The target is an outer membrane lipoprotein BamD-like domain-containing protein from unclassified Elusimicrobiota.

Target sequence, possibly one domain of the protein: MRNFFLALALFIGAMVWLRDWAATGKMDNFIAAREDPDATPAVLDLLARMHDTFGEDELAVHYAKWLIRDYPGWKGEDRTRYRLGLKYEGMGRRDLAKEQFDVLKDSFTHTNYGKLGRIKSDSYRY

Starting nanobody, numbered sequentially along the chain like the target: EVQLVESGGGLVQAGGSLRLSCVASGITVSDVALAWYRQPPGNERDWVATIGRKYIYYADSVKGRFTVSRDNAKNTLYLQMNSLEPEDTATYYCWDYDNQIWGQGTLVTVSS

All structures and shifts in binding described here were computed, and none was checked by experiment.

The first variant, Y57L/W95M, was predicted to impair binding severely. In the parent, Y57 in CDR2 hydrogen-bonded to the backbone of the target's P37 and lay against P37 and the Y71–W74 loop, while W95 in CDR3 rested on the target's S107. The variant could not be placed reliably on the target. Leucine has neither tyrosine's flat ring nor its hydroxyl, a plausible reason, though W95M may have contributed.

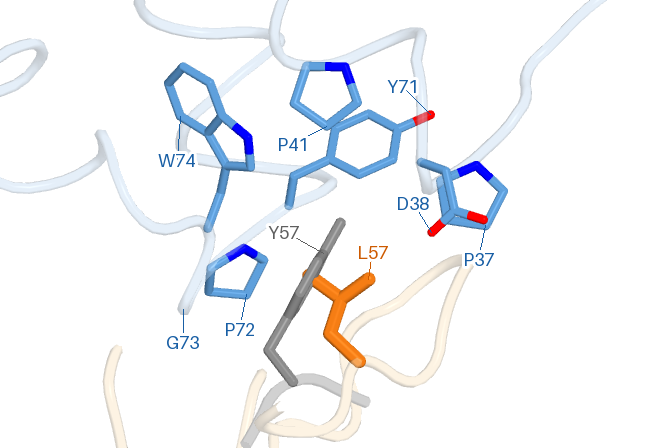
Y57L beside target P37 and Y71–W74, with the old side chain gray, the new one orange and target residues blue. Each close-up shows one of several predicted models, with close polar atoms joined by dashes; a bond that most other predictions lack is treated as absent in the text.

Y55F/D98Y was expected to be a weaker binder. Phenylalanine at CDR2 position 55 kept tyrosine's contacts with the target's P37 and Y71 and added E35, and the binder's W95 gained a hydrogen bond to target S107. Position 98 in CDR3 made no lasting contact with either side chain. These contacts did not explain the decline.

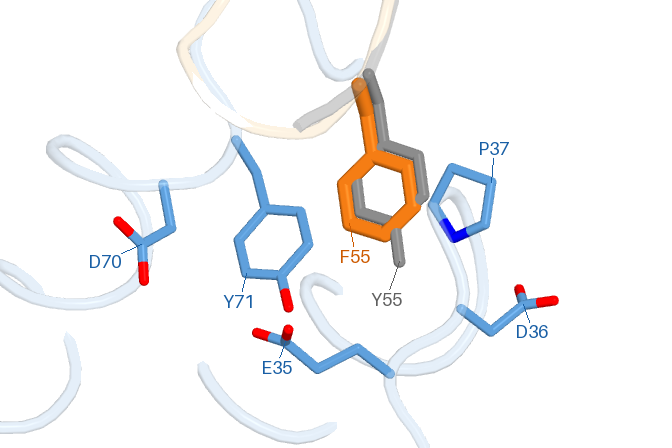
Y55F with target E35, D36, P37, D70 and Y71.

With T50D/Y97T, predicted binding fell sharply. The parent's T50 in CDR2 and Y97 in CDR3 both touched the target's P72, and T50 also met G73. The variant docked differently, with D50 hydrogen-bonding to target T109 and H110 and T97 leaning on T109. A charge beside the proline and the loss of an aromatic ring could each have unsettled the original fit.

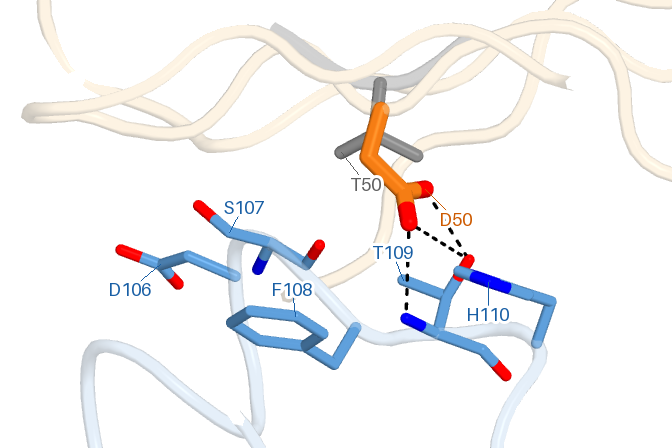
T50D near target D106–H110, with the old binder laid onto the new pose.

Y57V/Y97F was also predicted to be a much weaker binder, and it yielded no trustworthy complex. Phenylalanine preserved the ring that had met the target's P72 from position 97. Valine was the more drastic substitution, probably too short to cover target P37 and Y71–W74 and unable to supply Y57's hydrogen bond.

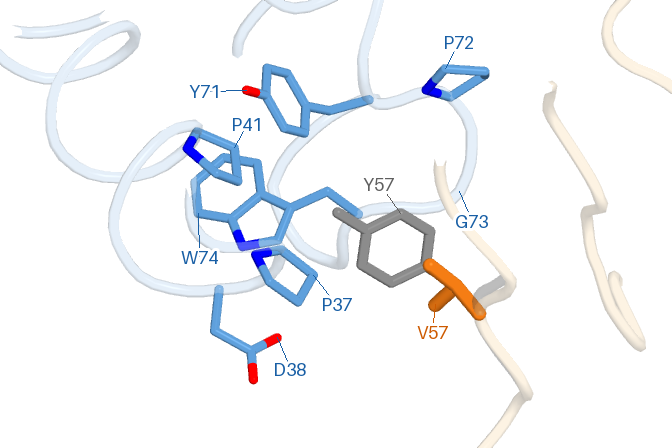
Y57V near target P37 and Y71–W74, with the variant laid onto the parent's pose.

Y55K/Y57H was predicted to impair binding greatly. Both of the binder's tyrosines had lain against the target's P37 and Y71, and without them no dependable binding arrangement emerged. Aromatic faces stack well on proline rings, so a flexible, charged lysine and a smaller, more polar histidine were probably poor substitutes.

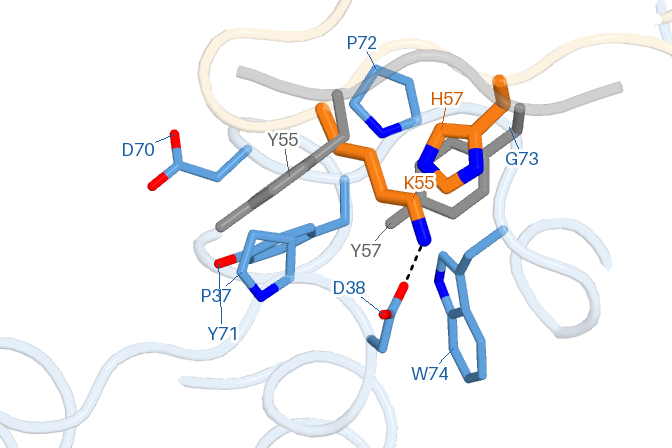
Y55K and Y57H with target P37, D70 and Y71–W74.

R53Y/Y55F came out as a weaker binder in the prediction. R53 in CDR2 had hydrogen-bonded to the backbone of the target's R69, whereas Y53 merely rested against that residue. F55 touched target E35 and D36 as well as P37 and Y71. The lost bond may have mattered, but both variants carrying F55 had now fallen short, so the missing hydroxyl was also a suspect.

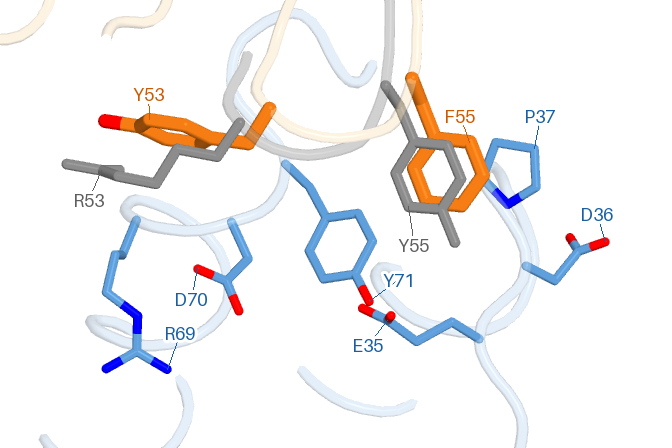
R53Y and Y55F with target E35–P37 and R69–Y71.

For T50L/R53E, the prediction was a large loss of binding, and the nanobody's placement became uncertain. Leucine may have fitted poorly where T50 met the target's P72 and G73. Glutamate at 53 could not donate arginine's hydrogen bond to the target's R69 backbone, and it brought negative charge near target D70. Either change could have been responsible.

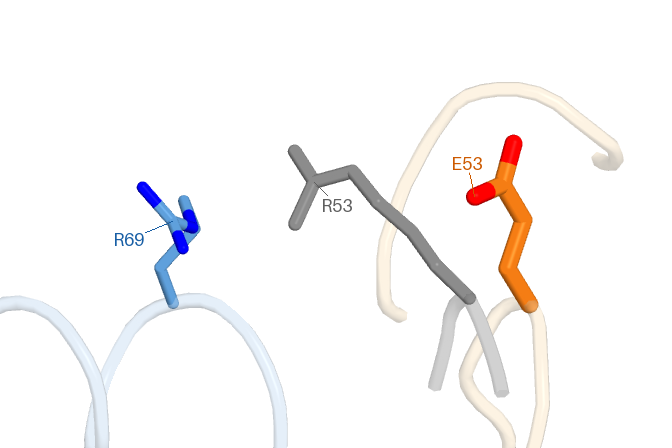
R53E near target R69, with the variant laid onto the parent's pose.

T50Q/Y97V was expected to bind far more weakly. It altered the same binder positions flanking the target's P72 as T50D/Y97T, and this time no credible pose was found. Glutamine may have been too long for the space beside P72 and G73, and valine too short to replace the ring at 97.

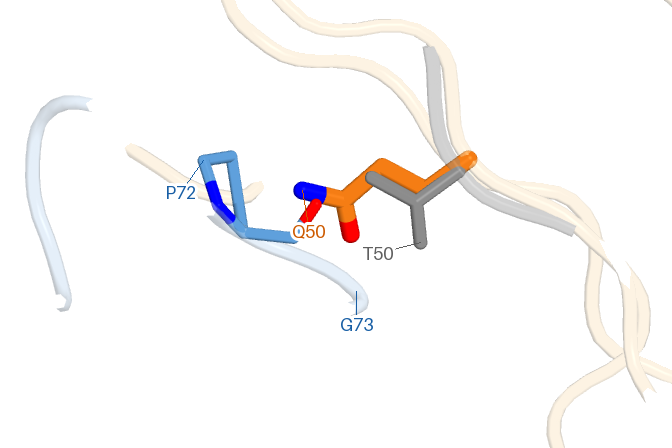
T50Q near target P72 and G73, with the variant laid onto the parent's pose.

A33G/Y57F was predicted to impair binding heavily. Chemically the changes were small: the binder lost the CDR1 methyl group that touched the target's P72 and the hydroxyl that could bond to the target's P37 backbone. Even so, the complex could no longer be modelled with confidence. At least one of these small groups seemed important, although glycine might also have loosened CDR1.

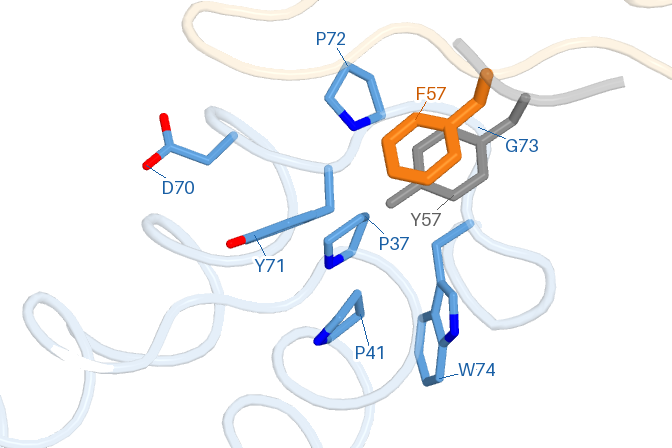
Y57F with target P37, D70 and Y71–W74.

K54R/W95L left predicted binding about the same. K54 in CDR2 had formed salt bridges with the target's E35 and D70, and arginine kept only the one to E35. L95 rested on target S107 as tryptophan had, and the binder's Y97 picked up target F108. Position 95 apparently did not need a large ring. The parent was retained.

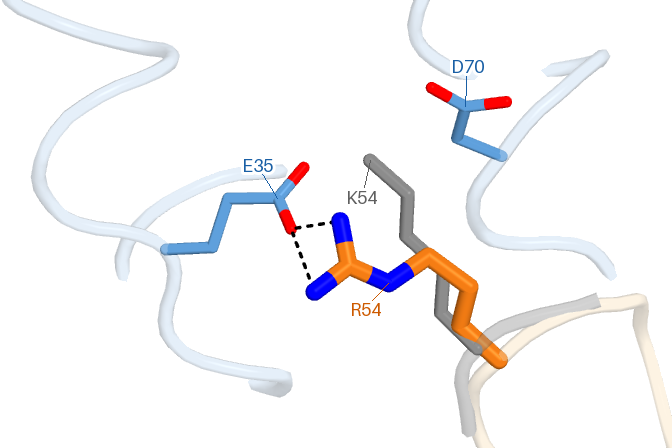
K54R with target E35 and D70.

T50I/W95Q was predicted to improve binding. I50, branched near the backbone like threonine, kept the contacts with the target's P72 and G73. Q95 replaced tryptophan's packing against target S107 with a hydrogen bond, a natural match for a serine. The binder's Q100 also bonded to S107, and its Y97 reached target E77. Both changes were carried forward in the new parent.

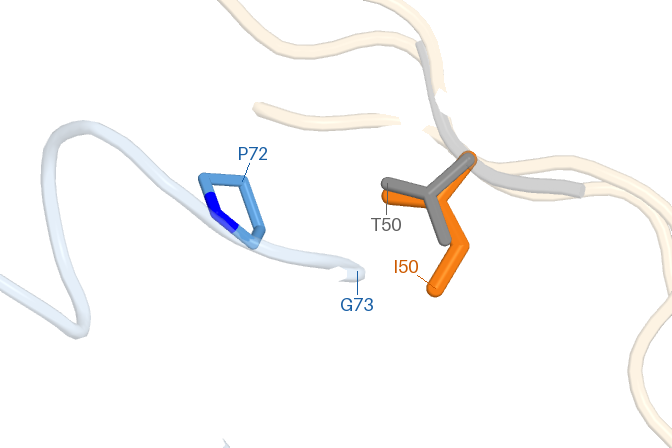
T50I with target P72 and G73.

I50T/N99T made little difference to expected binding, so the parent stayed. The restored threonine touched the target's P72 and G73 just as isoleucine had, and CDR3 position 99 had no persistent contact before or after. This suggested that the preceding gain owed more to Q95 than to I50, provided N99T was harmless.

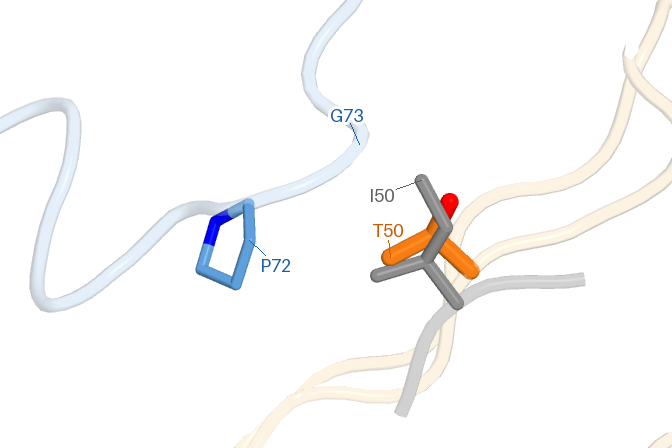
I50T with target P72 and G73.

S30D/Y55G was expected to be a weaker binder. Position 30 in CDR1 stayed clear of the target. Glycine at 55 only grazed the target's P37, D70 and Y71, giving up the ring that had covered P37 and Y71. The binder's K54 gained a backbone hydrogen bond with target D70 and a contact with Y71, apparently too little to compensate.

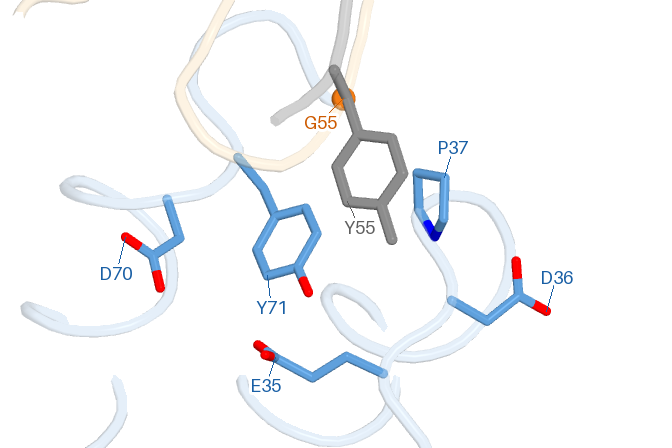
Y55G with target E35–P37, D70 and Y71.

Y55W/Y97R was predicted to be a stronger binder. W55 spread across the target's E35, D36, P37 and Y71. The parent's Y97 had touched target P72, E77 and F108 and hydrogen-bonded to E77. Arginine gave up P72 but kept F108 and formed a salt bridge with E77, despite the like charge of target R81 nearby. The binder's I50 lost touch with G73.

The salt bridge and the broader ring were both plausible sources of the gain, though F55 had reached the same residues in a variant that fared worse. This variant became the parent.

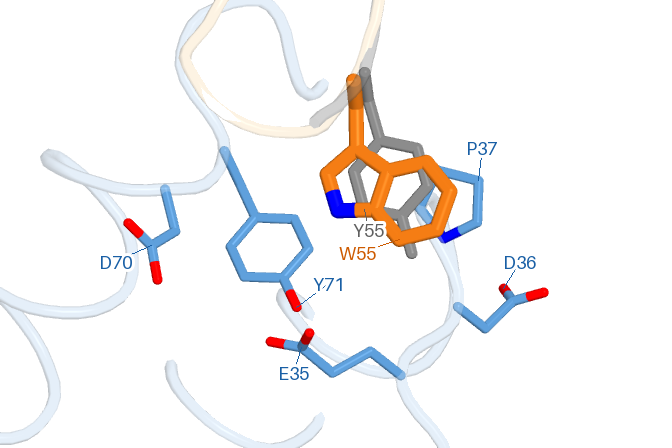
Y55W with target E35–P37, D70 and Y71.

Y57Q/Q95H brought a steep drop in predicted binding. H95 preserved the hydrogen bond to the target's S107, but Q57 touched only G73, losing tyrosine's backbone bond and its other contacts. Elsewhere the binder's R97 gained S107, while its Y37 lost packing with S107, R45 lost a backbone bond to target T109 and K54 lost packing with E35. Removing Y57 seemed the likelier cause of this widespread loosening.

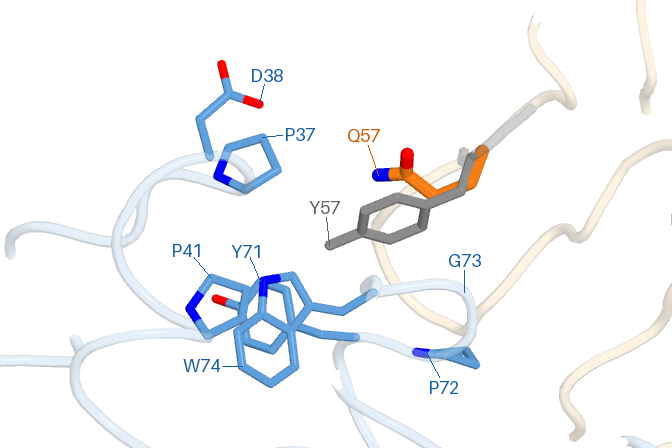
Y57Q with target P37, D38 and Y71–W74.

A33I/N99T was expected to be a far weaker binder. Isoleucine touched the target's P72 as alanine had, T99 remained off the interface, and the binder's R97 gained target S107. The contacts revealed no clear fault. Since N99T had been tolerated earlier, extra bulk at 33 was the more probable problem.

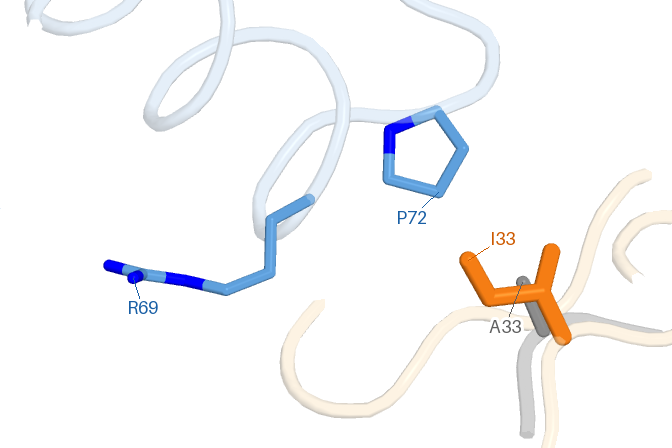
A33I with target R69 and P72.

S30A/A33I was likewise predicted to impair binding, though less severely. Position 30 made no steady contact, and I33 again met the target's P72. The binder's R53 no longer sat near the like charge of target R69, which should have helped if anything. A second decline with I33 supported the idea that this spot suited a small side chain.

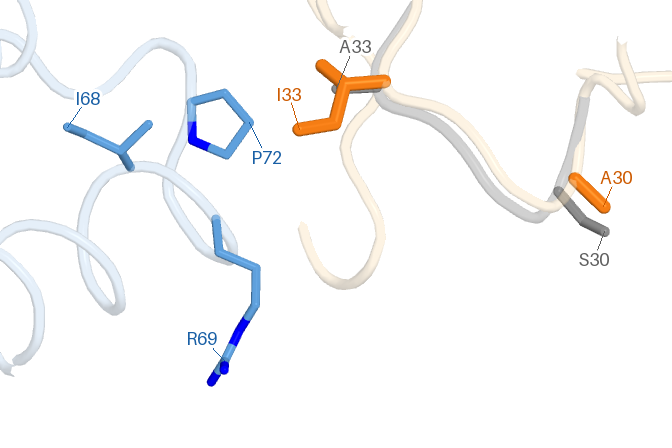
A33I and S30A with target I68, R69 and P72.

I50Q/W55M was predicted to weaken binding drastically and gave no reliable docking. Glutamine replaced a compact contact with the target's P72, and methionine removed the broad ring over target E35–P37 and Y71. Both resembled earlier setbacks involving a long side chain at 50 or a missing ring at 55, so neither could be singled out.

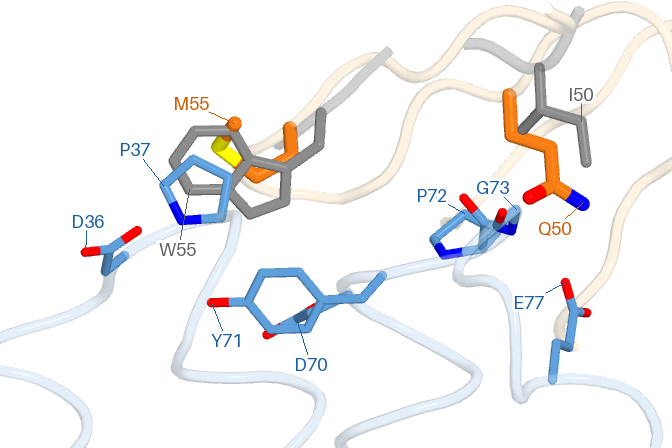
I50Q and W55M with target D36, P37, D70–G73 and E77.

I50T/Q95H was predicted to improve binding and became the parent. T50 kept the target's P72 and regained G73, and H95 hydrogen-bonded to target S107 as glutamine had, although the binder's R45 lost its backbone bond to T109. Histidine's more rigid side chain may have helped, but the contacts did not settle which change mattered. The result also pointed to Y57Q as the trouble in the earlier H95 variant.

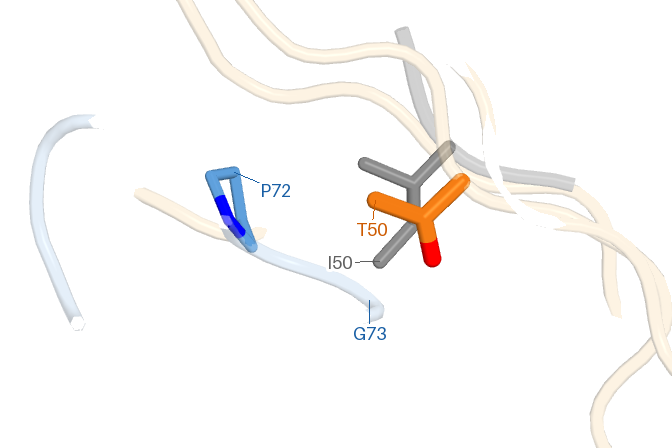
I50T with target P72 and G73.

That variant was the best design overall. It differed from the start by Y55W/W95H/Y97R, had a confidently modelled interface and was expected to be a much stronger binder.

Its sequence: EVQLVESGGGLVQAGGSLRLSCVASGITVSDVALAWYRQPPGNERDWVATIGRKWIYYADSVKGRFTVSRDNAKNTLYLQMNSLEPEDTATYYCHDRDNQIWGQGTLVTVSS

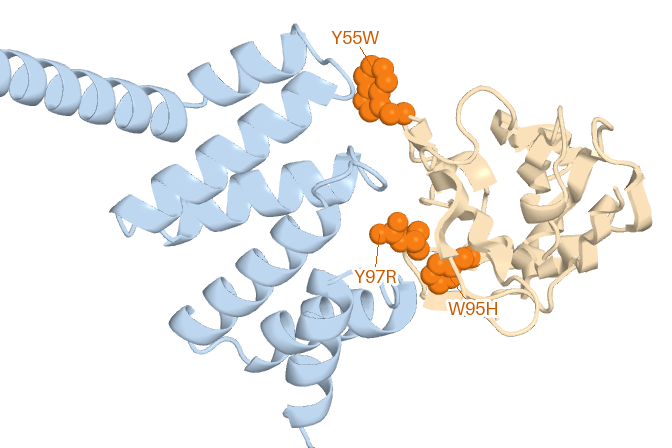
The whole final complex, with the target pale blue, the binder pale orange and side chains that differ from the start as orange spheres.

Around the target's P37 and Y71–W74 loop, the predictions favored aromatic side chains from the binder. Tyrosine at 57 supplied both broad packing and a backbone hydrogen bond, and every variant replacing it fared far worse, though always alongside another change. Position 55 did best with tryptophan or tyrosine, next to a positive residue at 54 that paired with target E35. Against target P72, the preference was for compact residues: alanine at 33 and threonine or isoleucine at 50.

Around the target's S107, the predictions favored hydrogen bonding, from histidine or glutamine at binder position 95, supported by the binder's Y37 and Q100. Arginine at 97 paired with target E77 and lay against F108, while the binder's framework W102 bonded to target D106. Binder positions 30, 98 and 99 offered no steady contact.

The changes to avoid, judging from these paired substitutions, were replacing Y57, putting phenylalanine or a nonaromatic residue at 55, using glycine or isoleucine at 33, and placing aspartate, leucine or glutamine at 50.